# Mutating a minibinder against y4wH

The target is the uncharacterized protein y4wH from Sinorhizobium fredii.

Target sequence: MKHIVATLFGILFATAANAAGDSHVLASFPELERALTTGKPVTVTVDLGMCTPATSDTPSTKTRGGVSIDGYRITSDGTLAFADQHFTIDRDGKPVIQFLRYRIRPDGGAEFTMVVFNVPSYERKGTSRVYKCSIGHGLSFFSSQ

Starting binder sequence: MSEEEELDEEFERLFREMLREYERNYNDPQIKRLLREMYREFKKSKDKKAFLNALKIMKEMFFFE

Predicted structure:
């Protein structure tokens, strides 16, 4: 009976756990403000389907999105404000620019506003769309650290 | 003064105000780049009133009290 010596090479892969632990939910205004004012990177996810239209001209929508907060201001009343702009193509294939504004109050209530312009004419397209949201309801905030 | 001259002066004044305020209170190069692009398009435009309206809305949305 001949003996066969098998050399077993074990390769341990421990890769998945680190990726799952990278995000921290900022569930309150104090947590959100502290993360921003101590220089942590913060992202926001938007789910307008969980928000309430705030004006009669604002349609219900299930639009979802996300943005990193690059610049922000804490206004004199304690409101966190930041904005974004998107150059994109509308449903008709025409170029537009969207102005987006986020305002989050210390009580966790929030407002999302969008205004659209045709480009390069900058003629306004439609009316302002305004949604009432809150931290954890339509707007969710995350820090990686 | 003609209507176009009035629109030009109002746009120039508002643009300078917004650029100065933005440099003092913000550090978001995307908004600064947008302001400068709108200025270039305004100078080329035959419909100056639309640009002035857009700049006013931009002030309301982006320049937080």
């Amino acid at each position: 009976m001949k003996h066969i010596v098998a050399t077993l090479f074990g390769i341990l892969f421990a890769t998945a756990a680190n990726a799952a632990g990278d995000s921290h939910v900022l569930a309150s205004f104090p947590e959100l403000e502290r993360a921003l004012t101590t220089g942590k990177p913060v992202t926001v996810t938007v789910d307008l389907g969980m928000c309430t239209p705030a004006t009669s001209d604002t349609p219900s929508t299930k639009t979802r999105g996300g943005v990193s907060i690059d610049g922000y201001r804490i206004t004199s009343d304690g409101t966190l404000a930041f904005a974004d702009q998107h150059f994109t193509i509308d449903r008709d294939g025409k170029p537009v620019i969207q102005f987006l504004r986020y305002r989050i109050r210390p009580d966790g209530g929030a407002e999302f506003t969008m205004v659209v312009f045709n480009v390069p004419s900058y003629e306004r397209k439609g009316t302002s769309r305004v949604y009432k949201c809150s931290i954890g309801h339509g707007l969710s905030f995350f820090s990686s650290q | 003064m003609s209507e176009e001259e009035e629109l030009d002066e109002e746009f120039e004044r508002l643009f300078r105000e917004m650029l100065r305020e933005y440099e003092r209170n913000y550090n978001d190069p995307q908004i600064k780049r947008l302001l400068r692009e709108m200025y270039r398009e305004f100078k080329k435009s035959k419909d100056k009133k639309a640009f002035l309206n857009a700049l006013k809305i931009m002030k309301e949305m982006f320049f937080f009290e």

All structures and binding outcomes here are computed predictions, not measurements.

## Trial 1: E21→Y + E60→Q + E65→W

In a word, the prediction for E21→Y + E60→Q + E65→W is worse. In the starting binder, our first baseline, the backbone of E60 hydrogen-bonds to target R101, E65 grazes target R73 and T75, and E21 has no stable partner. The mutant cannot be placed reliably on the target. Removing three negative charges may be costly at this arginine-rich site.

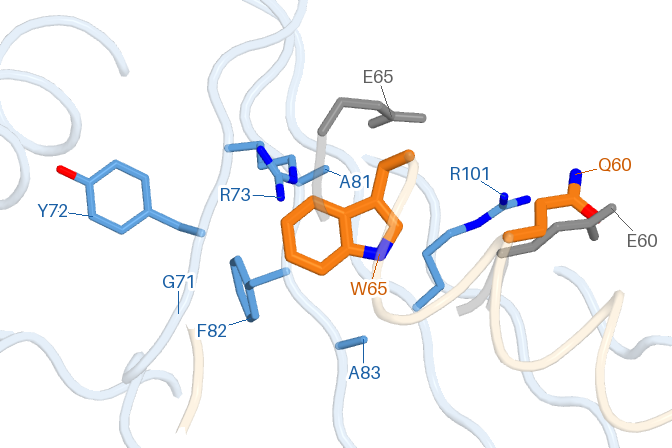
Binder E65→W and E60→Q near target R73 and R101, with the old binder overlaid on the new pose, old side chains gray, new ones orange and target residues blue. Dashes in these pictures mark polar contacts in a single prediction; only those that persist from model to model count as bonds in the text.

## Trial 2: M38→K + E41→W + M58→I

Looking at M38→K + E41→W + M58→I, the predicted binding verdict is strongly unfavorable. Binder M38 and M58 originally rest against target Y122 and F99, respectively, while binder E41 brushes target P120. No dependable complex emerges afterward. Flexible, nonpolar methionine may suit those rings better than charged lysine or branched isoleucine, but the effects cannot be separated.

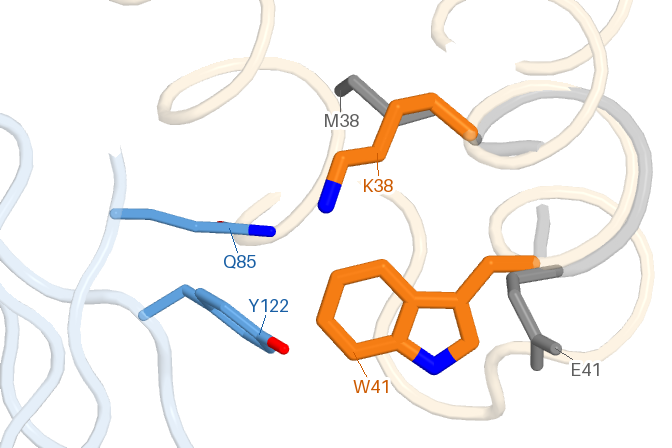
Binder M38→K and E41→W near target Q85 and Y122, with the old binder overlaid on the new pose.

## Trial 3: E41→S + F42→Q + D47→N

Against the baseline, E41→S + F42→Q + D47→N sharply lowers predicted affinity. Of these binder residues only E41 reaches the target, just skimming its P120, yet the mutant's placement becomes uncertain. The contacts do not explain this. One possibility is that F42 supports the binder's own fold.

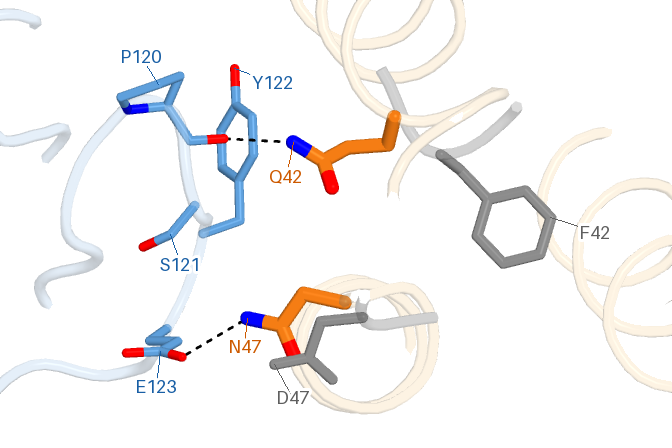
Binder F42→Q and D47→N, shown with target P120, S121, Y122 and E123.

## Trial 4: F64→P

If F64→P were made, binding would be expected to improve. Proline keeps the backbone hydrogen bond and packing with target R73, while trading target A81, F82 and R101 for T75 and R103. Elsewhere, binder E21 gains a salt bridge to target R73, and binder M61 leaves target L100. Proline restricts the backbone, which may hold the binder's tail in a useful shape. This variant becomes the baseline.

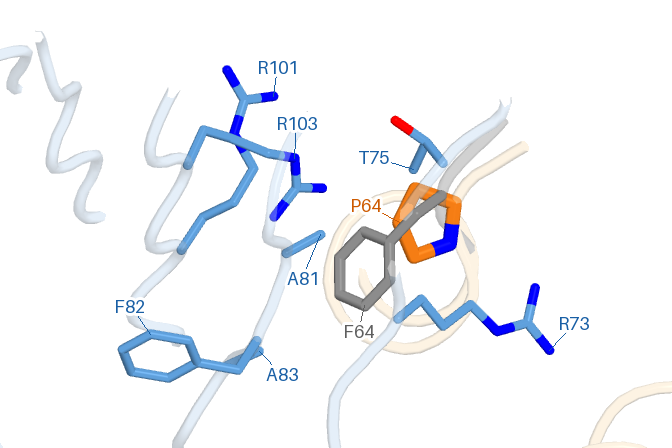
Binder F64→P among target R73, T75, A81, F82, R101 and R103.

## Trial 5: A54→I

The thing to know about A54→I is that it leaves predicted binding about the same. The larger side chain keeps target F117 and Y122 and also reaches F99. Contacts shift elsewhere too: binder L34 gains target Y122, while binder P64 loses target R103. Gains and losses may cancel, and the baseline keeps alanine.

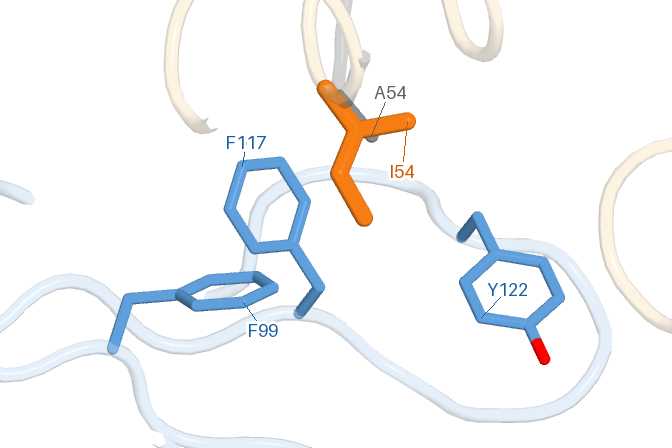
Binder A54→I beside target F99, F117 and Y122.

## Trial 6: E65→Q

With E65→Q on the binder, predicted affinity increases slightly over the baseline. The glutamate has no lasting contact, whereas glutamine forms a backbone-to-backbone hydrogen bond with target S76. Since the side chain does not make that bond, it probably helps indirectly, by changing how the tail lies. Q65 is carried forward.

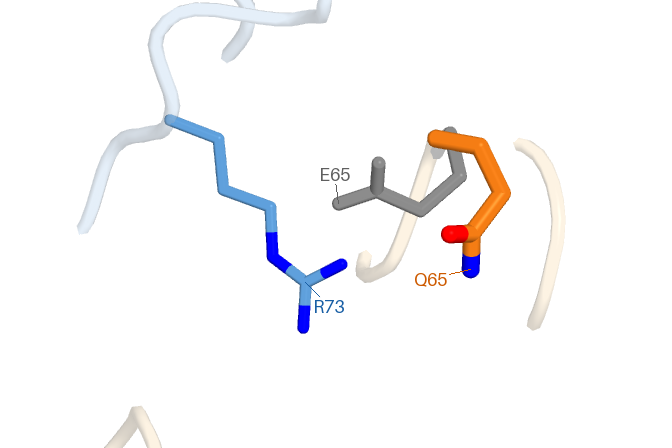
Binder E65→Q, shown with target R73.

## Trial 7: A54→W + P64→R + Q65→F

Summed up briefly, the prediction for A54→W + P64→R + Q65→F is far worse. In the baseline, binder A54 meets target F117 and Y122, and the tail residues engage target R73, T75, S76 and R103. The mutant has no convincing bound arrangement. Tryptophan may be too bulky where isoleucine fits, and the new arginine may repel the target's arginines.

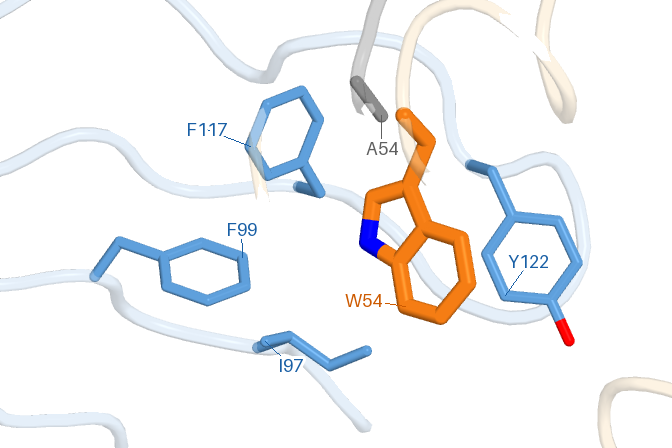
Binder A54→W beside target I97, F99, F117 and Y122.

## Trial 8: I31→H

For I31→H, the computed binding verdict is unfavorable. Histidine turns a glancing contact with target Q85 into a hydrogen bond, and the backbone of binder Q30 also bonds there. However, binder E60 loses its salt bridges to target R101 and R103 and its backbone bond to R103. A local gain can apparently cost more elsewhere, so I31 stays.

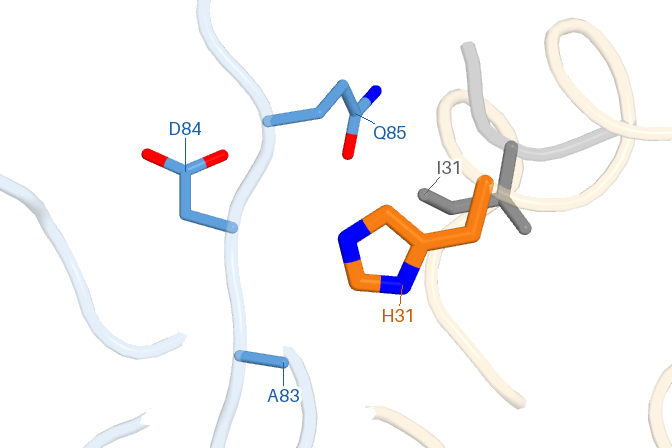
Binder I31→H near target A83, D84 and Q85.

## Trial 9: A54→V + M58→F + M61→E

Relative to the baseline, A54→V + M58→F + M61→E greatly lowers modelled affinity. The original binder residues cover a largely nonpolar patch: A54 meets target F117 and Y122, M58 meets target F99, and M61 spans target F99, R101, T113 and V115. No trustworthy placement remains. Burying glutamate's charge is a plausible cause, though the two enlarged side chains could also crowd the patch.

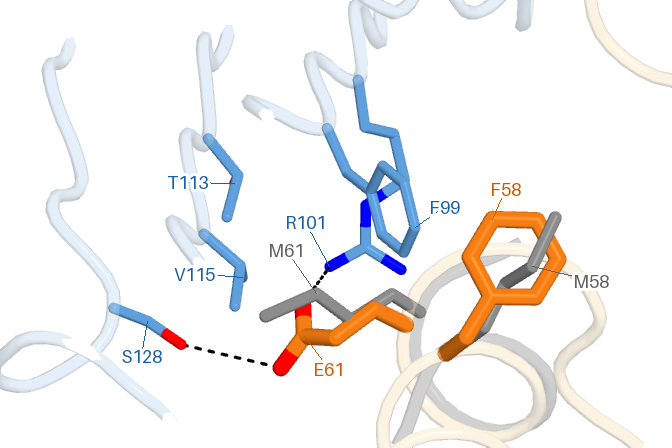
Binder M61→E and M58→F near target F99, R101, T113 and V115, with the old binder overlaid on the new pose.

## Trial 10: Q30→R + E37→R + F62→Y

If Q30→R + E37→R + F62→Y were made, binding would be expected to improve slightly. Two marginal binder positions find partners: R30 forms a salt bridge with target D84, and R37 lies against target F87. Binder Y62 retains phenylalanine's packing with target A83, D84 and F99 and now hydrogen-bonds to target Q85. A ring with a hydroxyl seems suited to this partly polar surface. All three mutations join the baseline, their separate contributions unknown.

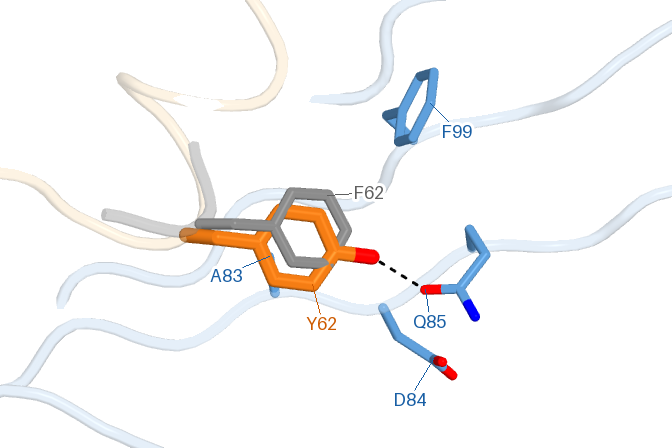
Binder F62→Y beside target A83, D84, Q85 and F99.

## Trial 11: R30→Y

The thing to know about R30→Y is that it greatly weakens the predicted interaction. Tyrosine leans on target Q85 but cannot replace the salt bridge to target D84. Binder L34, M61 and Y62 also lose contacts with target Q85, R103 and D84, respectively. This single mutation suggests that arginine's charge pairing helps seat the wider interface, and R30 stays.

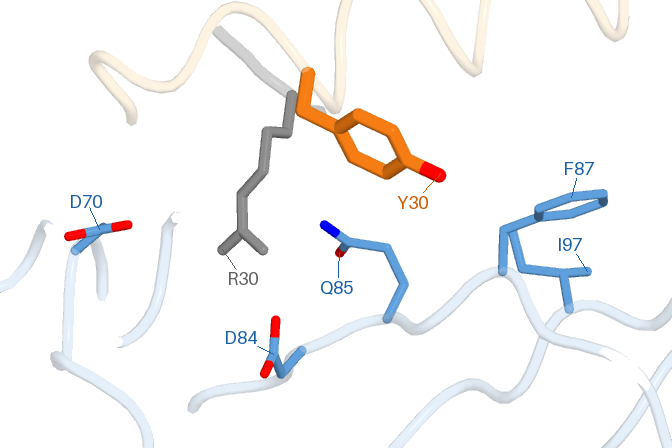
Binder R30→Y near target D70, D84, Q85 and F87.

## Trial 12: F15→Y + Y26→G + E41→D

With F15→Y + Y26→G + E41→D on the binder, computed affinity roughly matches the baseline. Binder position 15 stays off the interface, G26 gives up tyrosine's contact with target G71, and the shorter D41 only skims target P120 and Y122. New hydrogen bonds from binder N27 and Y62 to the target backbone at D70 and D84 may compensate. None of the mutations is kept.

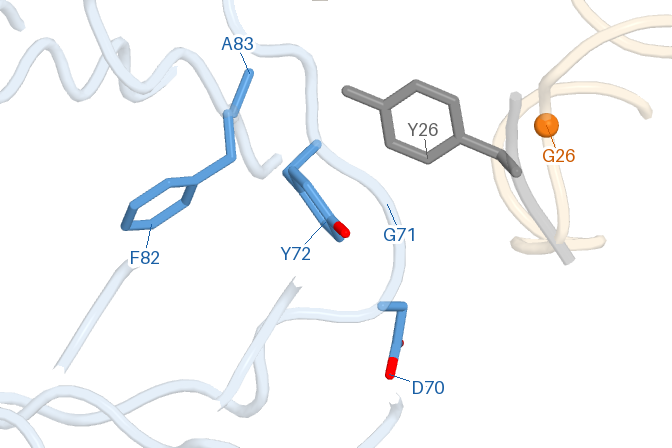
Binder Y26→G near target D70, G71 and Y72.

## Trial 13: I31→Q

In a word, the prediction for I31→Q is neutral. Isoleucine grazes target Q85, and glutamine makes similarly faint contact with target D84 and Q85. Binder N27 gains a backbone hydrogen bond with target D70 as binder Q65 loses one with target S76. The exchange appears even, and the baseline stands.

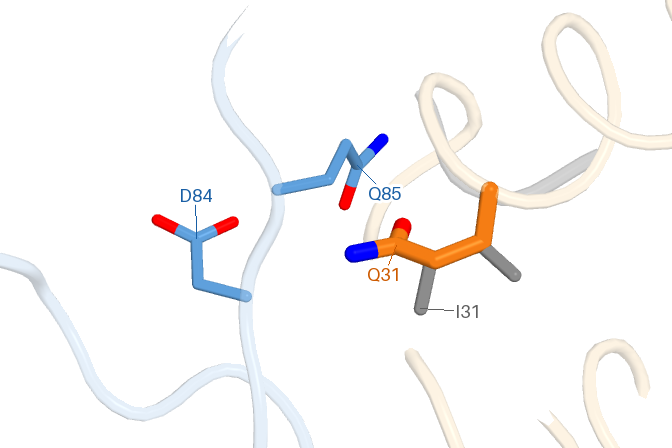
Binder I31→Q beside target D84 and Q85.

## Trial 14: D28→P + F51→V + M61→Y

Looking at D28→P + F51→V + M61→Y, the predicted binding verdict is strongly favorable. Binder P28 still touches target D70 but removes a negative charge from beside it. The smaller binder V51 keeps target Y122 and releases S121. Binder Y61 preserves methionine's contacts with target F99, R101, V115 and R103 while extending to L100 and T113. Binder R30 also gains hydrogen bonds to target Q85 and the backbone of A83.

Less repulsion and fuller coverage of the target's strands are both plausible reasons, though neither is isolated. All three mutations enter the baseline.

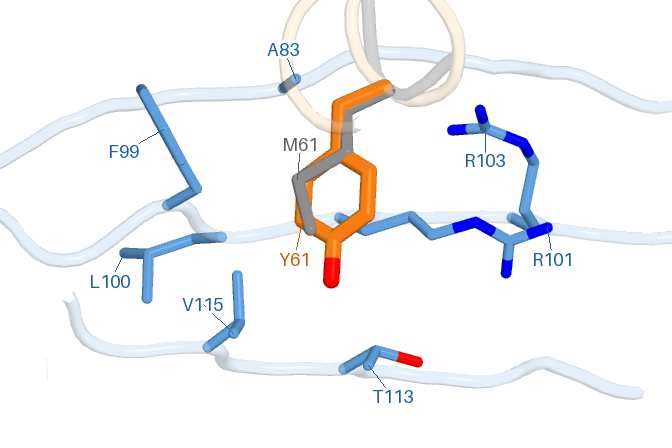
Binder M61→Y among target F99, L100, R101, R103, T113 and V115.

## Trial 15: E21→D + Y39→K + E41→D

The combination E21→D + Y39→K + E41→D keeps predicted affinity near baseline. Binder D21 preserves the salt bridge to target R73, suggesting that charge matters more than length here. Binder position 39 has no steady partner in either form, and binder D41 trades packing against target P120 for a hydrogen bond to Y122. These mutations are not carried forward.

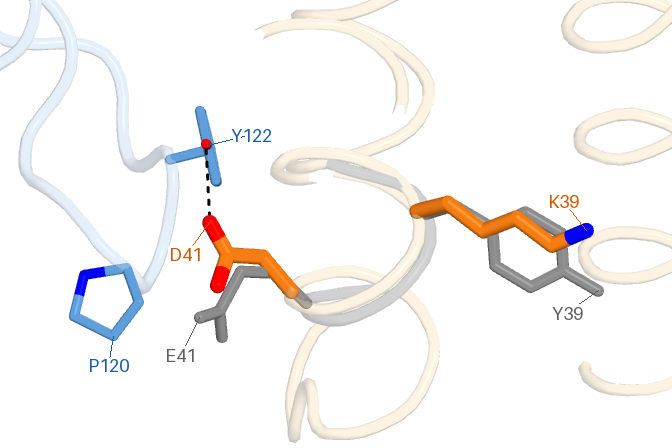
Binder E41→D and Y39→K, shown with target P120 and Y122.

## Trial 16: F63→W

If F63→W were made, binding would be expected to stay much the same. Both rings rest against target R73, and tryptophan adds a backbone hydrogen bond to it. Binder N25 also bonds to that arginine, but binder R30 loses its bond to target A83, and binder E60 its packing with target R101. These shifts may balance, and F63 remains.

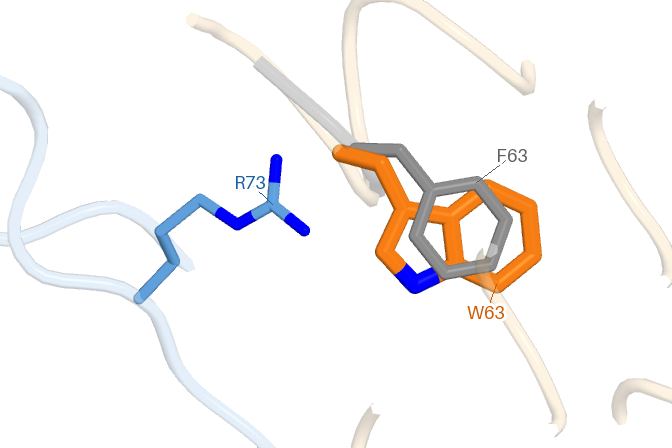
Binder F63→W beside target R73.

## Trial 17: F63→Y

The point about F63→Y is that it leaves the predicted interaction essentially alone. Like tryptophan, tyrosine lies against target R73 and bonds to it through the backbone, while binder E60 again loses packing with target R101. All three aromatic side chains seem to serve equally here, and the baseline is unchanged.

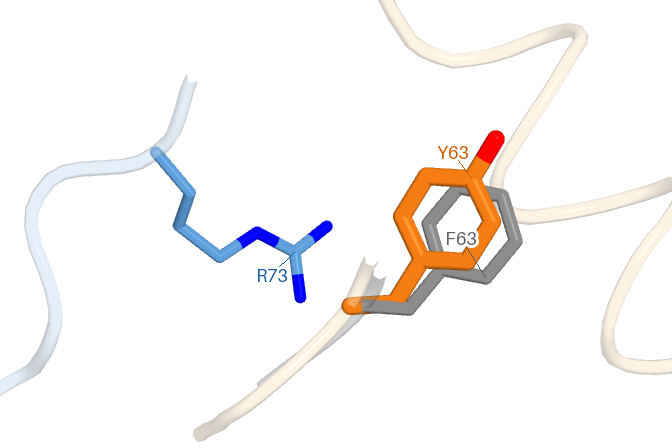
Binder F63→Y beside target R73.

## Trial 18: E21→D + A50→Y + Y61→Q

With E21→D + A50→Y + Y61→Q on the binder, predicted affinity falls far below baseline. The bound arrangement becomes uncertain. D21 keeps the salt bridge to target R73 in trial 15, so suspicion falls on the other mutations. Glutamine may fail to replace tyrosine's broad packing around target F99 and V115, or a large ring at binder position 50 may crowd target E123, which alanine already touches.

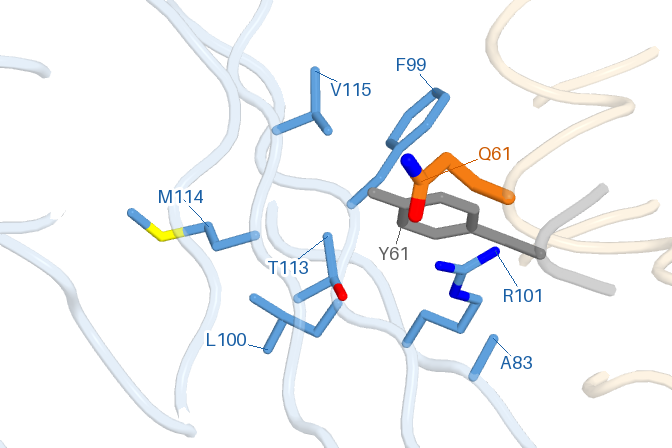
Binder Y61→Q among target F99, L100, R101, T113 and V115.

## Trial 19: E21→D + N27→Q + I57→V

Summed up in a word, the prediction for E21→D + N27→Q + I57→V is neutral. Binder D21 again pairs with target R73, which binder Q27 now brushes where asparagine has no stable contact. Binder V57, though smaller than isoleucine, still reaches target F117. These conservative swaps appear to preserve the relevant chemistry, and none is adopted.

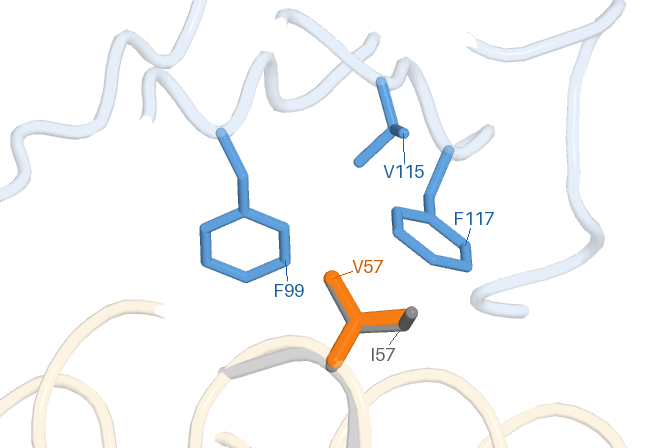
Binder I57→V near target F99, V115 and F117.

## The resulting design

The best design is the baseline set in trial 14, predicted to bind far better than the start and with a confidently modelled interface. It carries D28→P + Q30→R + E37→R + F51→V + M61→Y + F62→Y + F64→P + E65→Q.

Final binder sequence: MSEEEELDEEFERLFREMLREYERNYNPPRIKRLLRRMYREFKKSKDKKAVLNALKIMKEYYFPQ

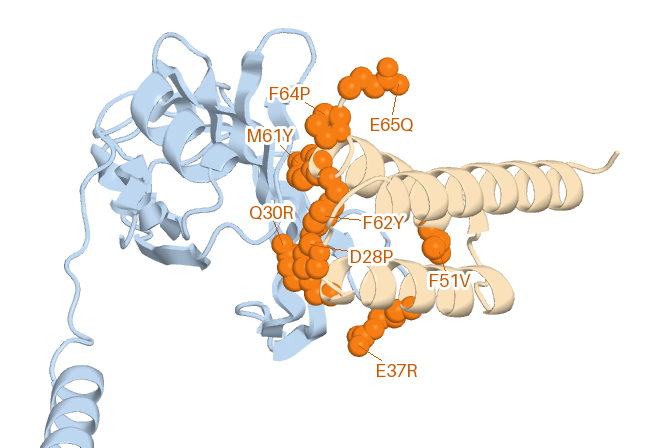
The whole final complex, with the target pale blue, the binder pale orange and side chains that differ from the start as orange spheres.

## What this target wants from a binder

The predictions favor nonpolar coverage of target I97, F99, V115, F117 and Y122, supplied by binder L34, M38, V51, A54, I57, M58 and Y61. Tyrosine appears to suit binder positions 61 and 62, offering broad packing at the first and hydrogen bonding to target Q85 at the second, although both arrive alongside other mutations.

Around that patch, the predictions favor complementary charges: binder R30 against target D70 and D84, an uncharged binder residue 28 beside target D70, either acid at binder position 21 for target R73, and binder E60 for target R101 and R103. Of these, only R30 is tested alone. In the binder's tail, proline at 64 helps, glutamine at 65 helps slightly, and any of the three tested aromatics serves at 63.

The predictions argue against tyrosine at binder position 30 and histidine at 31. Less certainly, because the evidence comes from combined mutations, they discourage glutamate or glutamine at 61, large rings at 50 or 54, and replacing binder M38, F42 or M58. An added contact alone is no guarantee of better predicted binding, since the rest of the interface can shift in response.